# Fitting an antibody to a charged helical surface

A helical surface crowded with lysines and carboxylates poses an awkward chemical problem. Its charges are comfortable in water, so a binder that covers them must supply partners of both signs in the right places, while also using whatever nonpolar surface lies nearby. The site considered here, on a bacterial DUF465 domain-containing protein, posed this problem to an antibody Fv.

Target sequence: MESEIREKIIGELIASNFEYKRLHKEHGDLEEKITALDKQRHLSPEDERLRKELQKKKLSGKDMMEKMVSKQIAAR

Starting Fv: VH: QVQLVQSGAELKKPGASVKLSCKASGYTVTYRFMSWVKQATGQGLEWIGEIVFSVGAAYYNEKFKGRATLTADKSTSTAYMELRSLRSEDSAVYFCAREGSRQDLNIWGTGTTVTVSS VL: DIQMTQSPSSLSASVGDRVTITCKASDHIDGWLAWYQQKPGQAPRLLISGASTLQTGVPSRFSGSGTGKDYTLTISSLQPEDFATYYCQQDIRSSLTFGGGTKVEIK

A model of the two together, with the target as the first chain:
């Protein structure tokens, strides 16, 4: 199935590609930081700016990971 | 609130297997790695391996490859470690620990004591 | 694999003393080093990541430094709760390795 092939490729990328593993772990950290900010009733202007910056970084990292997976699928 | 709850102590005979569990709570496990660490009584820390919840892929310290098996269940947020062909030197406390963005271990379970005696 | 050599293996100190623990890697680890504290019967606790980044809730008397292969944990003024075993750990390679530990005891 497509999902099983994708999961196998992700496992291979984690094992062999330092940048992919770093991006994968960073995504978890960014999610946690964003969630912590979302639990606050009121965000300061500084924290609102930080939240936007974290969201952009999260999306950029996800896009990079998706690109790497697509490249690896195409090379099989 | 973030915590790792480990299964209870185990008493085993040589040659048996043991399967330990580590349930995560207070965070989303999907992109996270879980490490397993051995500490024999009065000894230092020894890394066994790690598993990523997203795809269930496991990576091992060569010393434990072939005897240890790491698995994870995203739906229950639980990681498992099975150790086969137990020997007396496998008697230890076994910790699970969550990895940060570097492979630093930022959250630790309370440990599970495994005793292997003839 | 990268071997981590801690020294000393144990030391005795008094409350208020400045304590220095060293950790030497067998290859360059470029600041990819963590320090842990462990008290008897407890799990280890992360103190410092990235050689020098103090974790939330860790007292400022703890500090880490070093470059290349040589790293130091310093406790500027030892407190009663600091009597414990300390471990370094490299995290530059996928296979983590720990130092042998340094036991800090009451003199």
């Amino acid at each position: 199935m497509e999902s099983e092939i994708r999961e196998k490729i992700i496992g291979e990328l984690i094992a062999s590609n330092f940048e992919y593993k770093r991006l994968h772990k960073e995504h978890g950290d960014l999610e946690e930081k964003i969630t912590a900010l979302d639990k606050q009733r009121h965000l300061s202007p500084e924290d609102e700016r930080l939240r936007k910056e974290l969201q952009k970084k999260k999306l950029s990292g996800k896009d990079m990971m998706e690109k790497m997976v697509s490249k690896q699928i195409a090379a099989r | 609130q973030v915590q790792l709850v480990q299964s209870g102590a185990e008493l085993k005979k040589p040659g048996a297997s043991v399967k330990l569990s580590c349930k995560a709570s207070g965070y989303t496990v999907t992109y996270r790695f879980m490490s397993w660490v051995k500490q024999a009584t009065g000894q230092g820390l020894e890394w066994i391996g790690e598993i990523v919840f997203s795809v269930g892929a496991a990576y091992y310290n060569e010393k434990f490859k072939g005897r240890a098996t790491l698995t994870a269940d995203k739906s229950t947020s639980t990681a498992y470690m099975e150790l086969r062909s137990l020997r007396s030197e496998d008697s230890a406390v076994y910790f699970c620990a969550r990895e940060g963005s570097r492979q630093d271990l930022n959250i630790w379970g309370t440990g599970t004591t495994v005793t292997v005696s003839s | 694999d990268i071997q981590m050599t801690q020294s000393p293996s144990s030391l005795s100190a008094s409350v208020g003393d400045r304590v220095t623990i060293t950790c030497k890697a067998s290859d360059h680890i470029d600041g990819w080093l963590a320090w842990y504290q462990q008290k008897p019967g407890q799990a280890p606790r992360l103190l410092i990541s990235g050689a020098s980044t103090l974790q939330t809730g860790v007292p400022s008397r703890f500090s880490g430094s070093g470059t290349g292969k040589d790293y130091t944990l310093t406790i500027s003024s030892l407190q009663p709760e600091d009597f414990a075993t300390y471990y370094c750990q490299q995290d530059i390679r996928s296979s983590l390795t720990f130092g042998g530990g340094t036991k800090v005891e009451i003199k």

All structures were modelled and all effects on binding computed, with none checked by experiment. Residues are numbered sequentially along each chain, not by an antibody scheme. Each variant was built on, and compared with, the best design so far, called the incumbent.

## CDR-H1 and the middle of the site

Heavy-chain R32N/F33G/R98I changed both charge and shape. R32 had formed salt bridges with target D29 and E32, R98 had paired with target E32, and F33 had rested against target I14, K21 and K25. Computed binding went down sharply, and the Fv could not be placed reliably. Losing two cations and a ring together probably removed too much support.

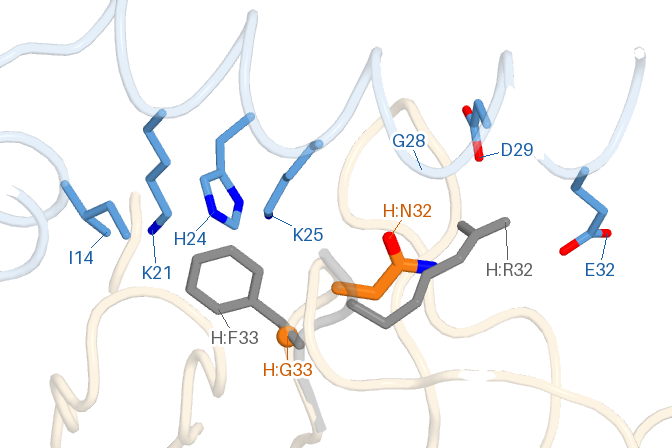
Heavy-chain R32N/F33G overlaid on the earlier pose near target I14, K25, D29 and E32, with old side chains gray, new ones orange and target residues blue. Each close-up shows one of several predicted models, with close polar atoms joined by dashes; some don't hold up in repeat predictions, and the text doesn't count them.

Heavy-chain Y31T/F33K/S101H replaced that same ring, a tyrosine touching target H24, H27 and K62, and a serine grazing target K25 and D29. The result was a large fall in computed binding, with no dependable pose. A lysine facing target K21 and K25 may have been repelled, though its effect was not isolated.

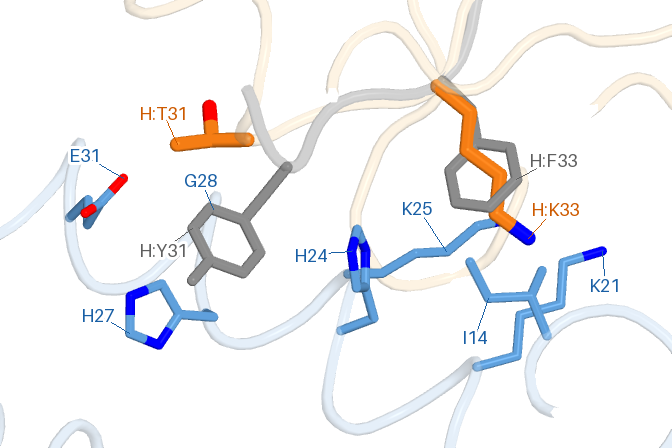
Heavy-chain Y31T/F33K overlaid on the earlier pose near target K21, H24, K25 and H27.

## CDR-H3 along the helix

In heavy-chain G100N/S101A, both old residues had only brushed target K25, and the serine also target D29. Computed binding went up, and this variant became the incumbent. A101 lay against target K25 and E26 and made a backbone hydrogen bond to target D29, while N100 stayed peripheral. Hydrogen bonds also appeared from heavy-chain Q103 to target K25 and from light-chain S94 to target K21. Together the swaps may have seated the loop better.

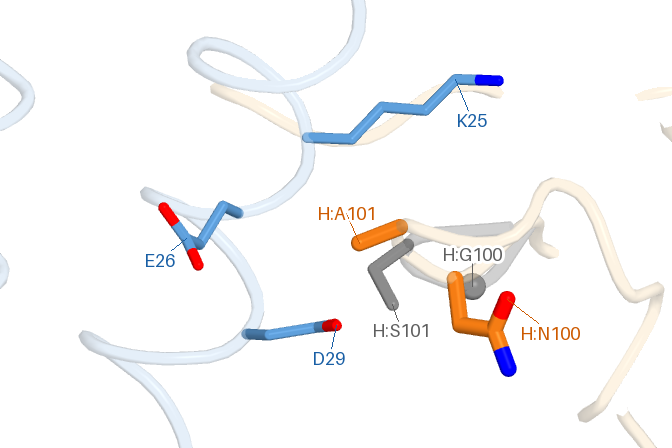
Heavy-chain G100N/S101A beside target K25, E26 and D29.

## The CDR-H2 and CDR-H1 flanks

Heavy-chain V55I enlarged a residue that touched target E7 and I10. Computed binding was essentially unchanged, so valine stayed. Isoleucine met the same partners, suggesting that the extra carbon found little to cover.

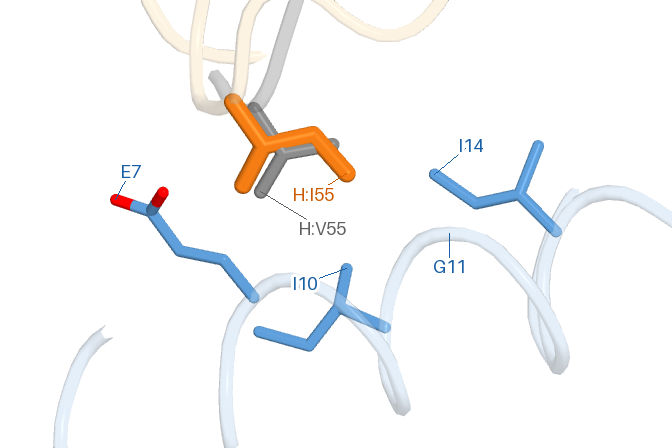
Heavy-chain V55I beside target E7 and I10.

Three tyrosines changed in heavy-chain Y27G/Y31F/Y59E. Y27 had skimmed target E32, Y31 had leaned on target H24 and H27, and Y59 had covered target I14 and A15 while hydrogen-bonding to the backbone of target G11. Computed binding dropped steeply, leaving no credible pose. Glutamate seems a poor match for that nonpolar patch, but any of the three swaps could have contributed.

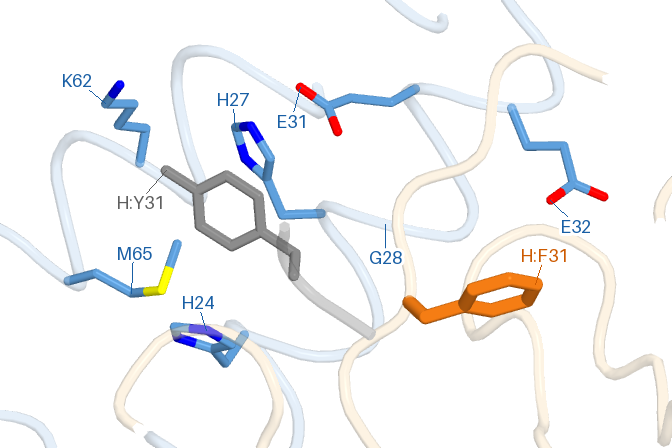
Heavy-chain Y31F overlaid on the earlier pose near target H24, H27 and K62.

## The light-chain edge

Light-chain L96Y replaced a leucine with no lasting target contact. This single swap sent computed binding up and joined the incumbent. The tyrosine hydrogen-bonded to target K21, while light-chain S94 lost its bond to that lysine. A longer side chain ending in a hydroxyl probably reached a partner that leucine could not use.

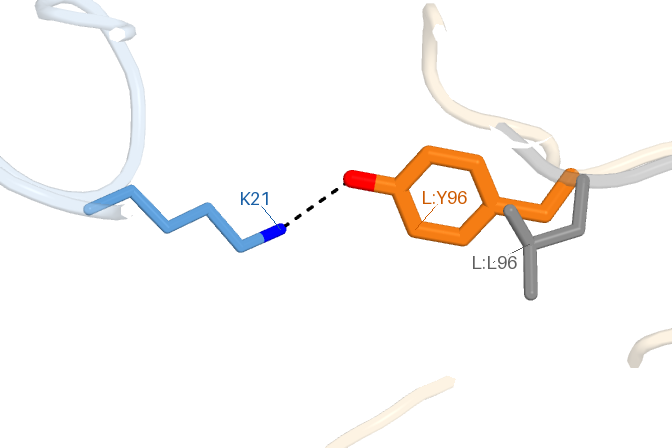
Light-chain L96Y beside target K21.

## Packing by CDR-H1 and CDR-H2

Heavy-chain T28I/R32L/Y59L introduced three aliphatic side chains. T28 had grazed target E31, R32 had held target G28, D29 and E32, and Y59 had spanned target G11, I14 and A15. Computed binding went down. Neither I28 nor L32 kept a steady contact, and L59 retained only target A15. Heavy-chain R98 picked up a salt bridge to target D29, which may have cushioned the loss.

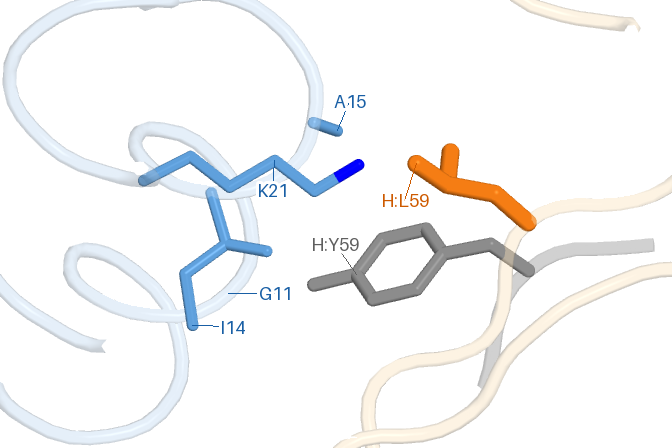
Heavy-chain Y59L beside target G11, I14 and A15.

On its own, heavy-chain Y31H exchanged the ring that lay on target H24 and H27 and hydrogen-bonded to target K62. It lowered computed binding. The new ring still met both target histidines but bonded to target E31 instead of K62, suggesting that tyrosine's size or reach was worth more than the replacement bond.

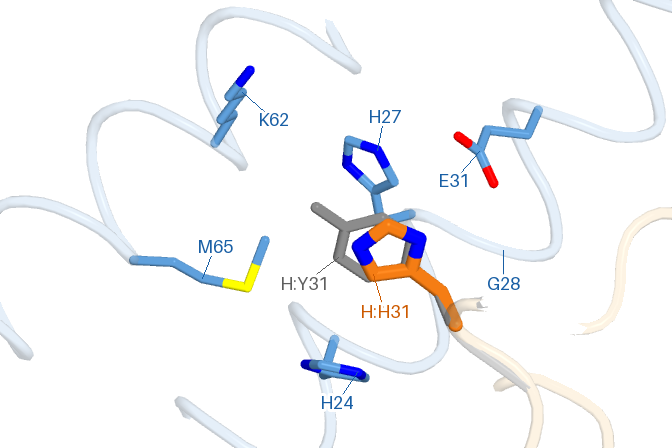
Heavy-chain Y31H among target H24, H27, E31 and K62.

Heavy-chain V55I, next to target E7 and I10, was then repeated with light-chain Y96 present. Computed binding held about level, and the swap was not kept. Its own partners stayed the same, while heavy-chain Y31 gained a backbone hydrogen bond to target H24 and heavy-chain V52 lost touch with target I14.

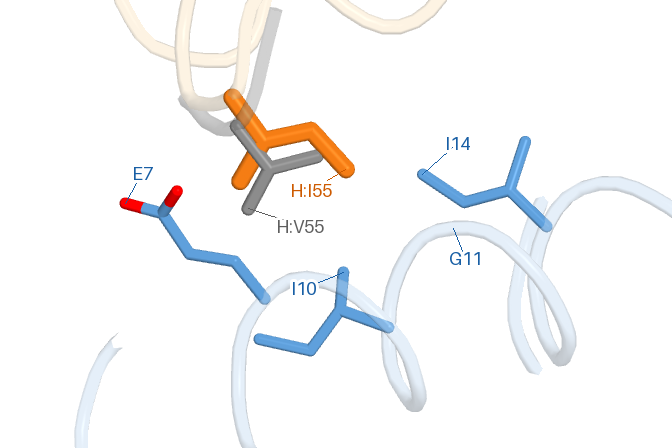
Heavy-chain V55I with target E7, I10, G11 and I14.

## Where the loops meet the charged band

Heavy-chain R32Q/A101S came with light-chain Y96L. R32 had paired with target D29 and E32, A101 had nestled against target K25, E26 and D29, and Y96 had bonded to target K21. Computed binding fell far below the incumbent's, and the pose became uncertain. Removing a charge while reversing two adopted swaps probably weakened several regions at once.

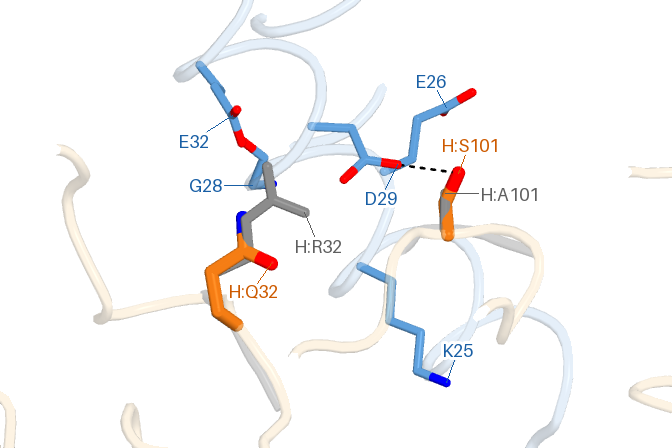
Heavy-chain R32Q/A101S near target K25, E26, D29 and E32.

Heavy-chain Y31D/N100G/A101S altered the ring on target H24 and H27, together with two loop residues facing target K25 and D29. Computed binding went down a long way. The Fv shifted: D31 touched only target G28, S101 made merely glancing contacts, and heavy-chain R32 and S54 lost hydrogen bonds to target G28 and H24, respectively. The old residues may have jointly held their neighbours in register.

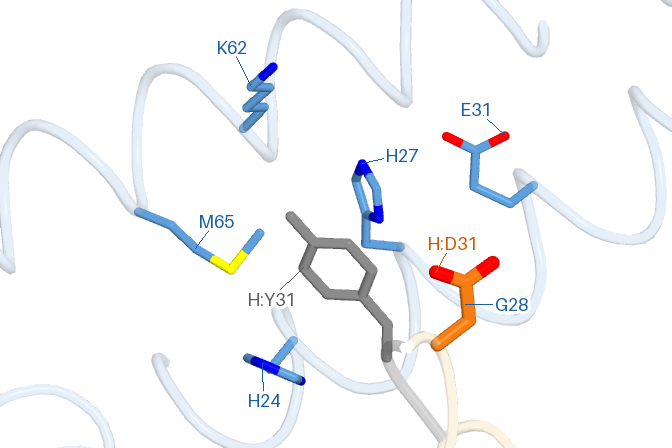
Heavy-chain Y31D near target H24, H27 and G28.

Heavy-chain R32K/Y59W with light-chain I92V kept each residue's chemical class. R32 had bridged target D29 and E32, Y59 had covered target I14 and A15, and I92 had brushed target F18. Computed binding declined steeply, with no trustworthy pose. Lysine lacks arginine's broad array of hydrogen-bond donors and tryptophan lacks tyrosine's hydroxyl, so geometry may have mattered beyond class.

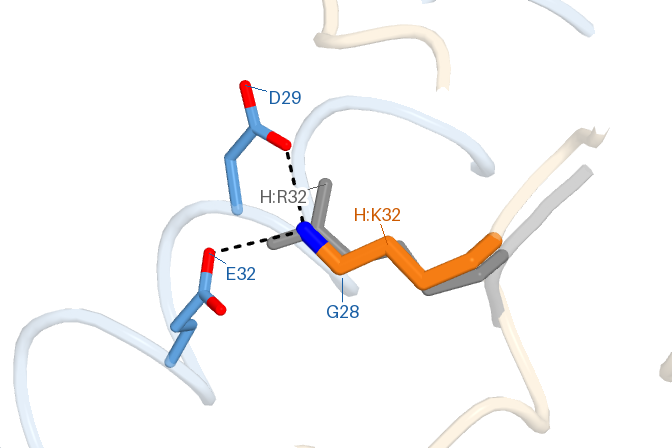
Heavy-chain R32K near target G28, D29 and E32.

In heavy-chain T30S/E99Y/N100K, the glutamate had formed a salt bridge with target K25, while T30 had lightly touched target H24, and N100 target K25 and D29. A large drop in computed binding followed, and no pose was convincing. Removing an acid and adding a base probably made the loop less welcoming to target K25.

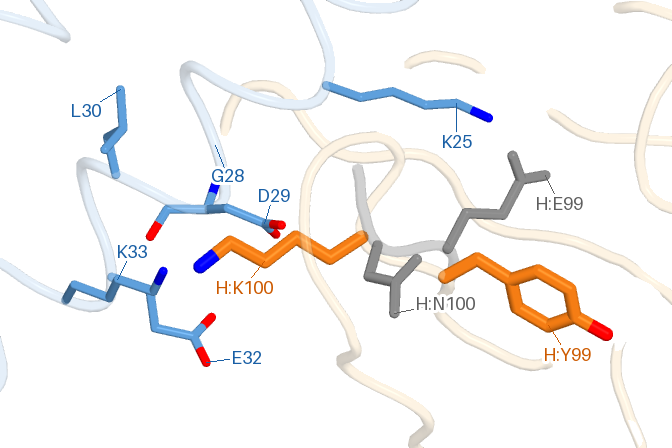
Heavy-chain E99Y/N100K overlaid on the earlier pose near target K25, D29 and E32.

## The nonpolar patch and the target histidines

Heavy-chain Y27R/V55I/Y59H changed a marginal contact with target E32 and the two residues covering target E7, I10, I14 and A15. Computed binding went down heavily, without a reliable placement. Since V55I alone had been neutral, suspicion falls on the tyrosine swaps or on the combination.

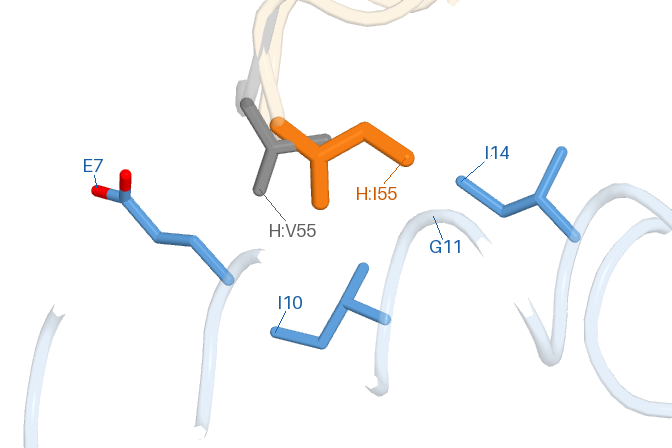
Heavy-chain V55I overlaid on the earlier pose near target E7, I10 and I14.

Heavy-chain Y31H/N100G replaced the tyrosine touching target H24, H27 and K62 and the asparagine skirting target K25 and D29. The fall in computed binding was large, greater than with Y31H alone. H31 still met the target histidines, but heavy-chain A101 lost its packing against target K25 and E26. A flexible glycine at heavy-chain position 100 may have loosened its neighbour, which illustrates how a residue can matter with little direct contact.

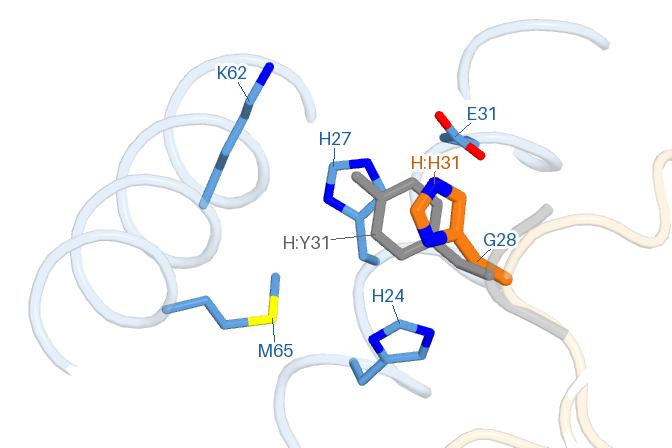
Heavy-chain Y31H near target H24, H27 and K62.

Heavy-chain Y31T/V55R/A101N involved all three loops, where Y31 had met target H24 and H27, V55 target E7 and I10, and A101 target K25, E26 and D29. Computed binding sank markedly. With no dependable pose, the contacts could not explain why.

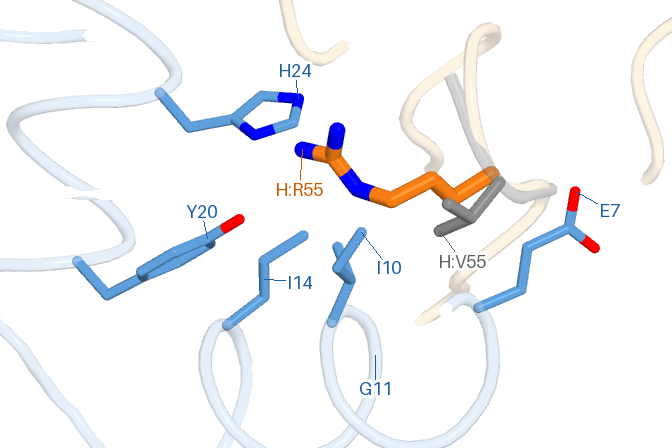
Heavy-chain V55R overlaid on the earlier pose near target E7, I10 and I14.

## CDR-H1 and CDR-H3 beside the target lysines

In heavy-chain Y31W/N100D/Q103E, the tyrosine had touched target H24, H27 and K62, N100 had grazed target K25 and D29, and Q103 had hydrogen-bonded to target K25. Computed binding rose, and all three swaps were kept. W31 gave up the hydrogen bond to target K62 but packed across target H24, H27, K62 and M65. D100 made a backbone hydrogen bond to target K25, and E103 formed a salt bridge with it. Broader packing and better charge pairing are both plausible causes, and neither was tested separately.

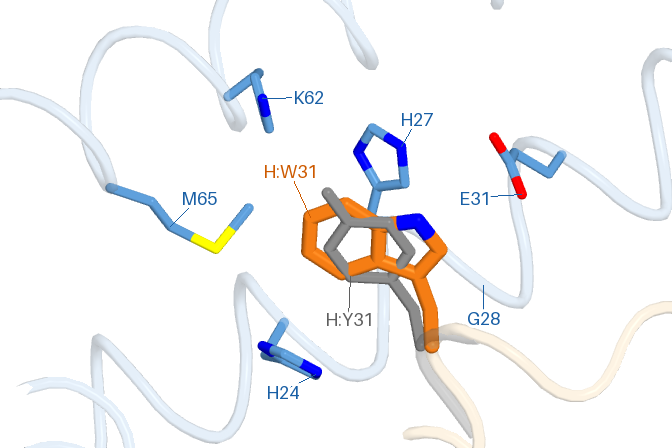
Heavy-chain Y31W among target H24, H27, K62 and M65.

## The whole interface

The best design carried heavy-chain Y31W/G100D/S101A/Q103E and light-chain L96Y. Its computed binding was far above that of the starting Fv, and its interface was predicted with confidence.

Final Fv: VH: QVQLVQSGAELKKPGASVKLSCKASGYTVTWRFMSWVKQATGQGLEWIGEIVFSVGAAYYNEKFKGRATLTADKSTSTAYMELRSLRSEDSAVYFCAREDAREDLNIWGTGTTVTVSS VL: DIQMTQSPSSLSASVGDRVTITCKASDHIDGWLAWYQQKPGQAPRLLISGASTLQTGVPSRFSGSGTGKDYTLTISSLQPEDFATYYCQQDIRSSYTFGGGTKVEIK

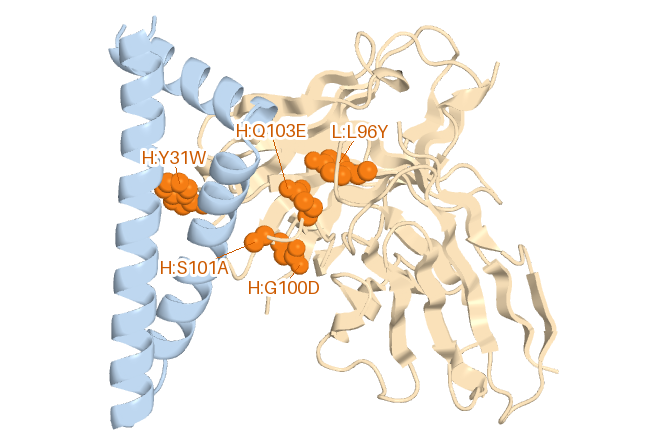
The final complex, with the target pale blue, the binder pale orange and side chains that differ from the start as orange spheres.

The predictions favored answering each charged patch locally. Heavy-chain acids E99 and E103 paired with target K25, with heavy-chain D100 alongside, and heavy-chain E50 paired with target K21. Heavy-chain R32 and R98 faced the acidic patch of target D29 and E32. Light-chain Y96 was the only swap shown to raise computed binding by itself, although its bond to target K21 was not among the final model's main contacts.

For packing, the predictions favored a large aromatic at heavy-chain position 31 against target H24 and H27, and retained heavy-chain F33 and Y59 around target I14. Heavy-chain position 55 accepted valine or isoleucine. CDR-H3 fared best with a small alanine at 101, preceded by asparagine or aspartate rather than glycine.

The models argued against a smaller residue at heavy-chain position 31. They also disfavored replacing heavy-chain R32, F33 or Y59 and adding positive charge near target K25, although those warnings rest on variants with several swaps at once.